Q: The target is a Rieske domain-containing protein from Bacteroidota.

Target sequence: MKKRFTRYAFCLLITISGTLAPSCESNRGPLIPYVTVNRFLLLYSDLAGMGIGTTMVLHNEGVNGIVLYREADLLFHAYDRTCTQYPEHVAAVVEDSAFFGVFECPVCHSTYLLMNGGEPNSGPARYPLVEYRTSIQGDVLRIYN

Starting binder: MSREILEYPLEKFREVVRTAKSLEEADIRFNELLASFYEEFDERTYKEIRSVLTQRFIADHKARRA

A model of the two together, with the target as the first chain:
């Protein structure tokens, strides 16, 4: 015997399951818009003279520029400069003139510690700067997502 | 156990703070100290050291600027 209301209830459960599809969960992850990043830098040319604990800004990469931080001789971190209070404001973080590796949003004054994973230190931001992948092959640093 | 592994890094950190002649020198020497610990310790231990020392260095830096 076919139960009409049971069949409709089952279809509704399928619809609810489809509403909970992982695609919605997947799309809520990024703090900032996605842009493709695939930059190559020569360790002994482009990065020559970049001291440990210092930064280099790559303008026109990522959402609002990328800041490259050198943690050790062969250890780099590439952060998007976009303040993680996005989309409340769109601003690129800038280096504190008195402290290497501390970056500040000029709008909300959140500070970020590049030496510690880009984690927020003060101000309203609650999330680290978005970090791109880095890899070294031969004498080439690759920055990508 | 964390306290024992941090005693040497904290001693070296305090030496940087005590002997640096400017905030700029302190910044340079602090980052060089962290890089040396990156080479000396395994990744998990280094990250713990880095987190502890970074927070202390920021606090000391702010106190000196005030």
């Amino acid at each position: 015997m076919k139960k009409r209301f049971t069949r409709y209830a089952f279809c509704l459960l399928i619809t609810i399951s489809g509403t909970l599809a992982p695609s919605c969960e997947s799309n809520r992850g990024p703090l900032i818009p996605y842009v493709t990043v695939n930059r190559f830098l020569l360790l002994y040319s482009d990065l020559a003279g970049m001291g440990i604990g210092t930064t280099m800004v790559l303008h026109n990469e990522g959402v609002n520029g990328i800041v490259l931080y050198r943690e050790a001789d062969l250890l780099f971190h590439a952060y998007d400069r976009t303040c993680t209070q996005y989309p409340e404001h769109v601003a690129a973080v800038v280096e504190d003139s008195a402290f290497f590796g501390v970056f500040e949003c000029p709008v909300c004054h959140s500070t970020y510690l590049l030496m510690n994973g880009g984690e927020p230190n003060s101000g309203p931001a609650r999330y680290p700067l978005v970090e791109y992948r880095t890899s070294i092959q031969g004498d080439v640093l690759r920055i990508y997502n | 156990m964390s306290r024992e592994i941090l005693e040497y890094p904290l001693e070296k950190f305090r030496e940087v703070v005590r002997t640096a002649k400017s905030l700029e020198e302190a910044d340079i020497r602090f980052n060089e100290l962290l890089a040396s610990f990156y080479e000396e310790f395994d990744e998990r231990t280094y990250k713990e050291i880095r987190s502890v020392l970074t927070q202390r260095f920021i606090a000391d830096h702010k106190a000196r600027r005030a």

A: All structures and binding effects discussed here are computed predictions, not measurements.

Q: The first candidate combines R50K and I58Q in the binder's third helix. What do the original residues touch, and how does it fare?

A: Arg50 forms a salt bridge with target Glu71 and lies against target Asn116, to which it also hydrogen-bonds. Ile58 rests on the target's Phe99 and Leu113. The pair is strongly disfavored by the calculation, and no reliable bound arrangement emerges. Lysine may lack arginine's reach and hydrogen-bonding capacity, and polar glutamine may suit a hydrophobic patch poorly, but the two effects cannot be separated.

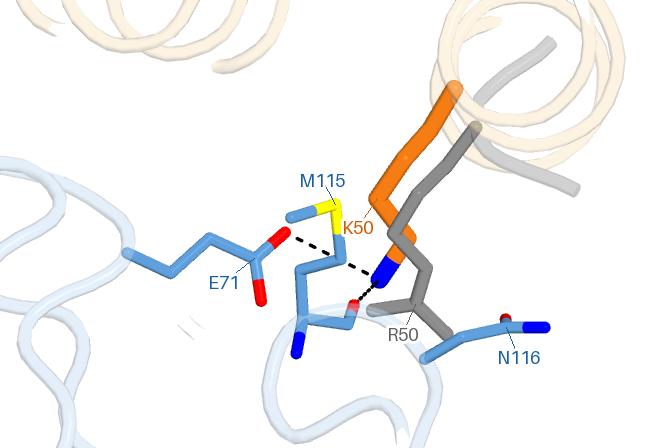
R50K near target Glu71, Met115 and Asn116, with the old side chain in gray, the new one in orange and target residues in blue. In every panel, a dashed line is a polar contact in that particular model; the text goes by what most predictions agree on, which may be fewer bonds.

Q: What about E39A, in the second helix?

A: Binder Glu39 has no consistent contact with the target. Predicted affinity is essentially unchanged, so the starting design remains the current lead. Alanine makes no lasting contact either, which probably explains the indifference.

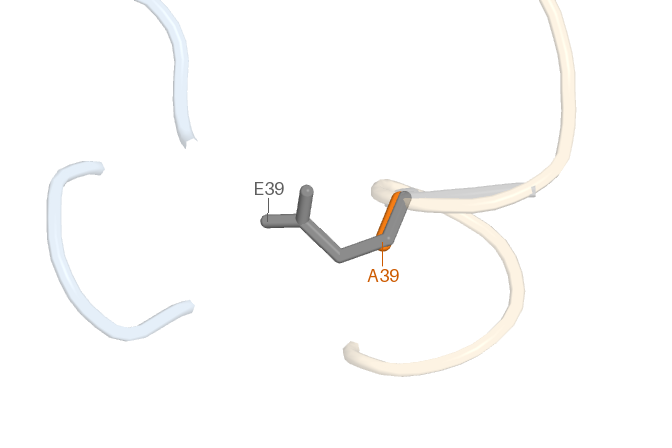
E39A, with the old binder overlaid on the new pose and no target residue near enough to draw.

Q: How does S51N compare?

A: Binder Ser51, in the third helix, only grazes target Asn116. This candidate is expected to be a weaker binder and is set aside. Its placement on the target is uncertain. The larger amide might crowd the neighboring binder Arg50, but the contacts do not establish a cause.

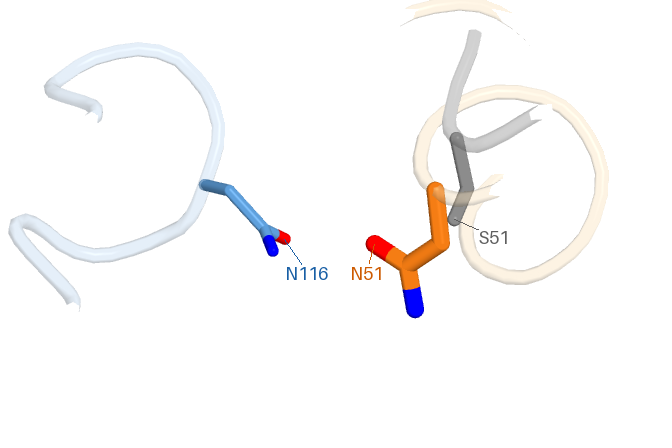
S51N beside target Asn116.

Q: What happens with I58L?

A: Binder Ile58 touches target Phe99 and Leu113. With leucine, predicted affinity stays about level, and the change is not kept. Leu58 retains only the Leu113 contact. Elsewhere, binder Arg50 gains a hydrogen bond to the backbone of target Met115, while binder Arg65 loses its salt bridge to target Asp96. The gain and losses may roughly cancel.

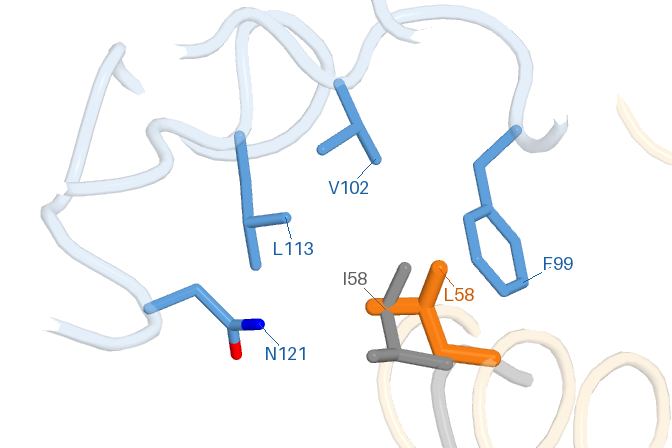
I58L among target Phe99, Val102, Leu113 and Asn121.

Q: And R50P?

A: This replaces the arginine that engages target Glu71 and Asn116. Predicted affinity decreases sharply, and there is no dependable model of the complex. Proline cannot form the salt bridge, and it lacks the backbone NH that a helix uses for hydrogen bonding, so it may also distort the third helix.

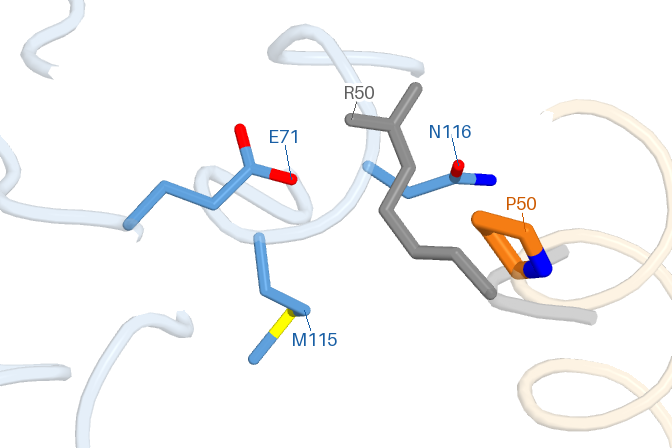
R50P overlaid on the earlier design's pose, with target Glu71, Met115 and Asn116.

Q: Y38F removes a hydroxyl group. What follows?

A: Binder Tyr38, in the second helix, lies against target Ala72 and Leu75. The calculation strongly disfavors phenylalanine and cannot settle on how this candidate docks. The contacts do not explain this, since the ring is preserved and the tyrosine shows no hydrogen bond to the target.

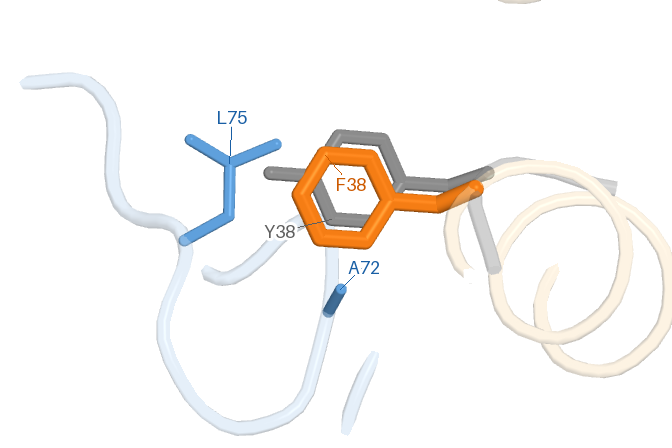
Y38F next to target Ala72 and Leu75.

Q: What does R50T do?

A: The residue replaced is again binder Arg50, partner of target Glu71 and Asn116. A much weaker binder is expected, with no well-defined bound position. Threonine is short and uncharged, and probably cannot span those partners. Together with the proline result, and less cleanly the lysine one, this suggests that the site prefers arginine's long side chain and guanidinium group.

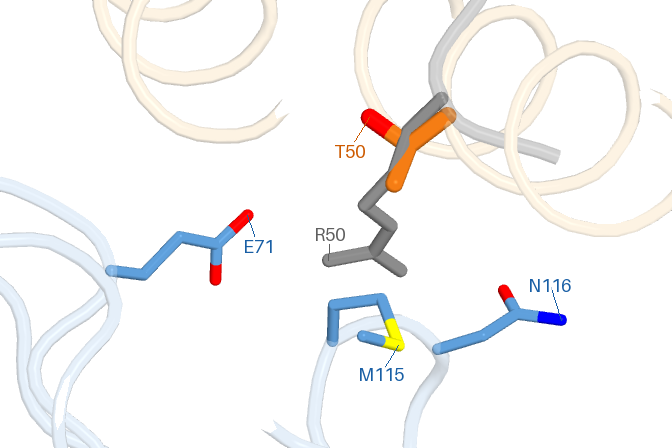
R50T with target Glu71, Met115 and Asn116.

Q: Farther along the third helix, how does H61I fare?

A: Binder His61 hydrogen-bonds to the backbone of target Ala98 and leans on target Phe99. The change is neither favored nor disfavored by the calculation, so histidine stays. Ile61 keeps the Phe99 contact without the hydrogen bond, suggesting that hydrophobic packing can make up for it.

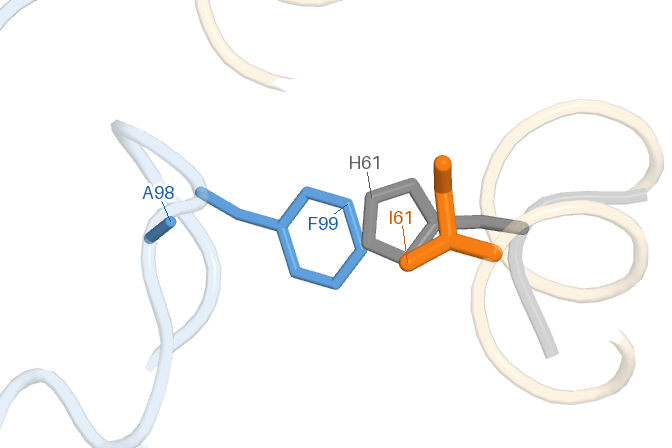
H61I beside target Ala98 and Phe99.

Q: And H61L, at the same position?

A: It replaces the same histidine, with its links to target Ala98 and Phe99. Predicted affinity is again about the same, and the current lead stands. Leu61 touches Phe99, although binder Ile58 loses its own contact with that ring. A medium-sized hydrophobic side chain seems an adequate substitute, with no advantage.

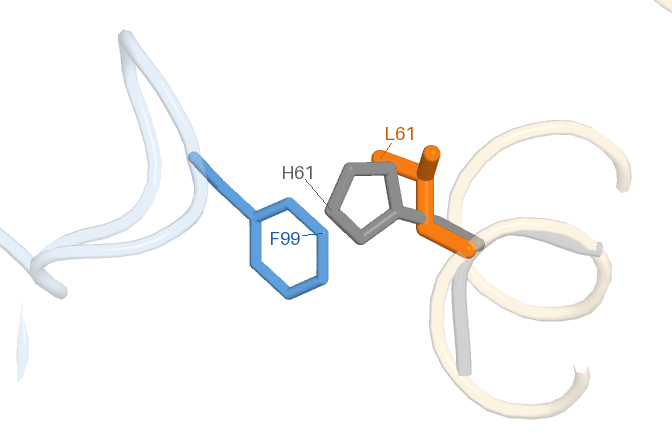
H61L near target Phe99, with the old binder overlaid on the new pose.

Q: What comes of pairing Y38R with S51T?

A: Binder Tyr38 sits against target Ala72 and Leu75, while binder Ser51 just brushes target Asn116. Predicted affinity decreases greatly, and the candidate has no trustworthy pose. A charged arginine may suit that nonpolar patch badly, and threonine adds a branch that helices tend to dislike. Other changes at both positions are disfavored singly, so either could be responsible.

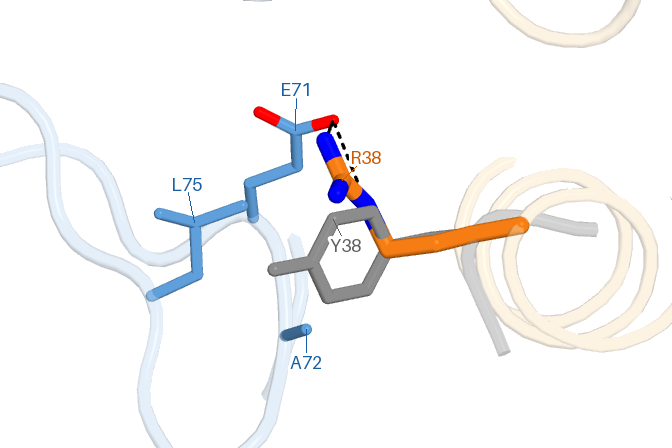
Y38R with target Glu71, Ala72 and Leu75.

Q: I58V shortens a side chain by one carbon. What is the result?

A: Binder Ile58 contacts target Phe99 and Leu113. Valine is strongly favored by the calculation, and this candidate becomes the current lead. Val58 keeps both contacts, and binder Thr54 now also meets target Asn116. A smaller side chain that remains hydrophobic may let the helix settle closer, which leucine, as large as isoleucine, would not.

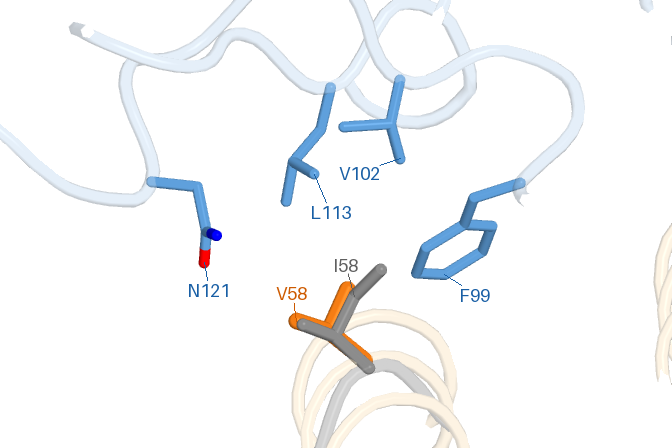
I58V among target Phe99, Val102, Leu113 and Asn121.

Q: With Val58 carried forward, what does H61N do?

A: Binder His61 still bonds to the backbone of target Ala98 and touches target Phe99. The candidate is expected to be a far weaker binder than the current lead. Asn61 reaches Phe99 but makes no bond to Ala98, and binder Asn31 loses contact with target Ile52. Asparagine may give up the hydrogen bond without the hydrophobic compensation that isoleucine or leucine offers in the starting design.

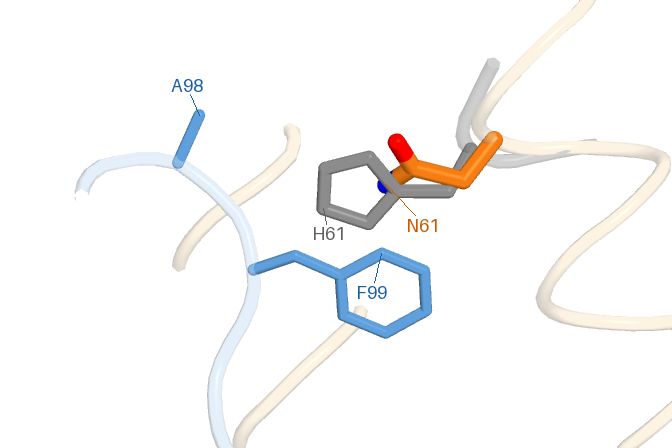
H61N beside target Ala98 and Phe99.

Q: How about H61W?

A: Here a larger ring replaces the histidine that meets target Ala98 and Phe99. The calculation disfavors it heavily. The binder shifts, and Trp61 lies against target Ser97, Phe100 and Val102. Binder Phe57 moves from target Phe99 to Phe100, while binder Val58 loses Phe99 and binder Glu24 picks it up. Tryptophan is probably too bulky to preserve the packing around Phe99.

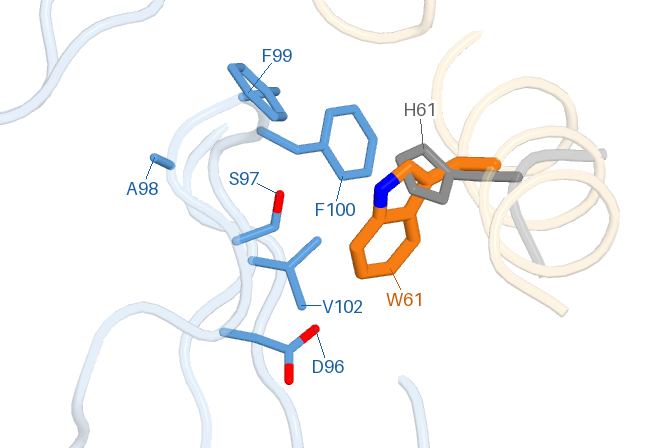
H61W with target Asp96, Ser97, Ala98, Phe99, Phe100 and Val102.

Q: Back in the second helix, what happens with D27N?

A: In the current lead, binder Asp27 touches target Phe99 and Phe100 and hydrogen-bonds to the Phe100 backbone. Predicted affinity increases, so the change joins I58V in the current lead. Asn27 keeps all those interactions, although binder Asn31 loses its contact with target Ile52 and its hydrogen bond to target Tyr69. The contacts alone do not explain the gain, but a neutral amide may be easier to bury beside aromatic rings than a carboxylate.

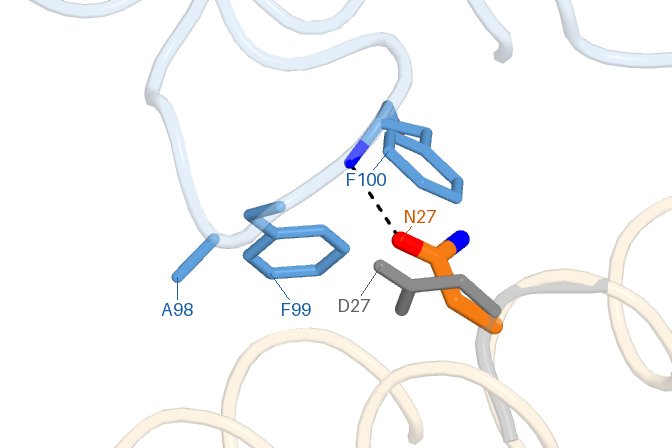
D27N near target Ala98, Phe99 and Phe100.

Q: What about N31L together with V58S?

A: Binder Asn31 rests against target Gly53, and binder Val58 against target Phe99 and Leu113. This candidate is expected to bind much more weakly, and neither change is kept. No convincing complex is predicted. Serine may be too small and polar for the hydrophobic patch, or leucine may fit poorly against Gly53, but neither change is examined alone.

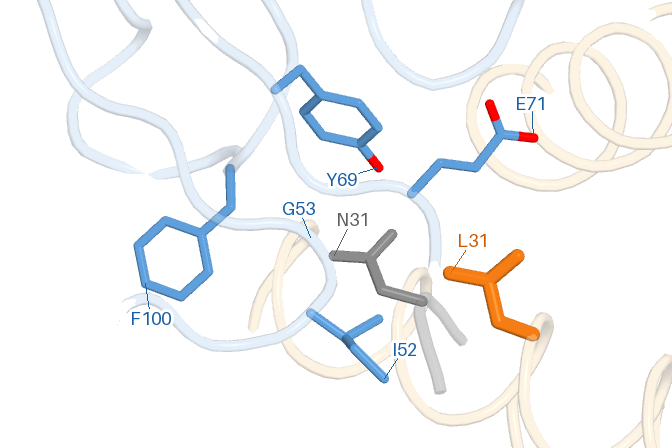
N31L overlaid on the earlier design's pose, with target Ile52, Gly53, Tyr69, Glu71 and Phe100.

Q: How does the combination of E24K and D60Y fare?

A: Binder Glu24, in the second helix, touches target Phe100, while binder Asp60, in the third, has no persistent target contact. The pair is favored by the calculation and enters the current lead. Lys24 still touches Phe100, and Tyr60 finds no steady partner, so the contacts offer no clear explanation. Lysine's long aliphatic stem may suit the ring, or reducing the binder's negative charge may help, but neither change can take the credit alone.

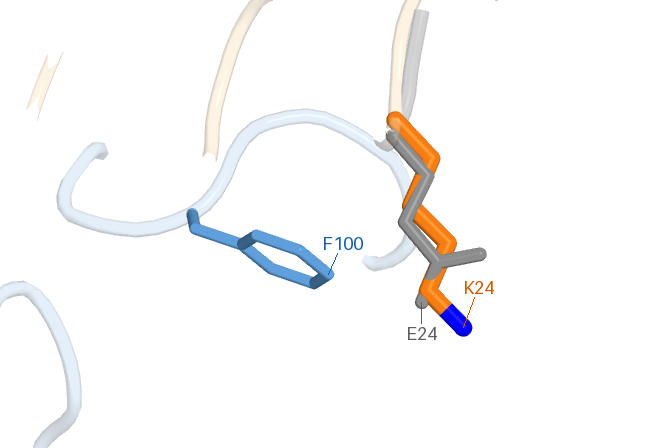
E24K beside target Phe100.

Q: Which design is best overall?

A: It is the one carrying I58V, D27N, E24K and D60Y, which is expected to be a much stronger binder than the starting design. Its interface is predicted with confidence.

Final binder: MSREILEYPLEKFREVVRTAKSLKEANIRFNELLASFYEEFDERTYKEIRSVLTQRFVAYHKARRA

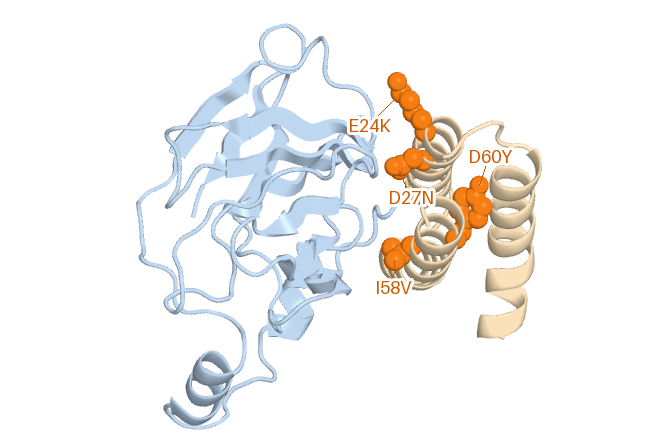
The whole final complex, with the target in pale blue, the binder in pale orange and side chains that differ from the start as orange spheres.

Q: What does this target want from a binder?

A: The predictions favor closely fitted packing around the target loop bearing Phe99 and Phe100. Binder Phe57, Val58 and His61 gather on Phe99, with Val58 also reaching target Leu113. Position 58 does best with a compact hydrophobic side chain. Position 61 suits histidine, which bonds to the backbone of target Ala98, though isoleucine and leucine are tolerated in the starting design. Binder Lys24, Asn27 and Ile28 cover Phe100, and a neutral amide is preferred to an acid at position 27.

They also favor keeping a polar anchor, in which binder Arg50 engages target Glu71 and Asn116 while binder Tyr46 hydrogen-bonds to Glu71. Tyrosine is preferred at binder position 38, against target Ala72 and Leu75. Other modelled contacts, never changed directly, join binder Ala35 to target Ile52 and Ala72, binder Thr54 to target Met115 and Asn116, binder Gln55 to target Glu119, and binder Arg65 to target Asp96.

On the binder, the predictions argue against replacing Arg50 or Tyr38, against asparagine at 51, and against asparagine or tryptophan at 61. Polar side chains at 58 also look unfavorable, although that evidence comes only from paired changes.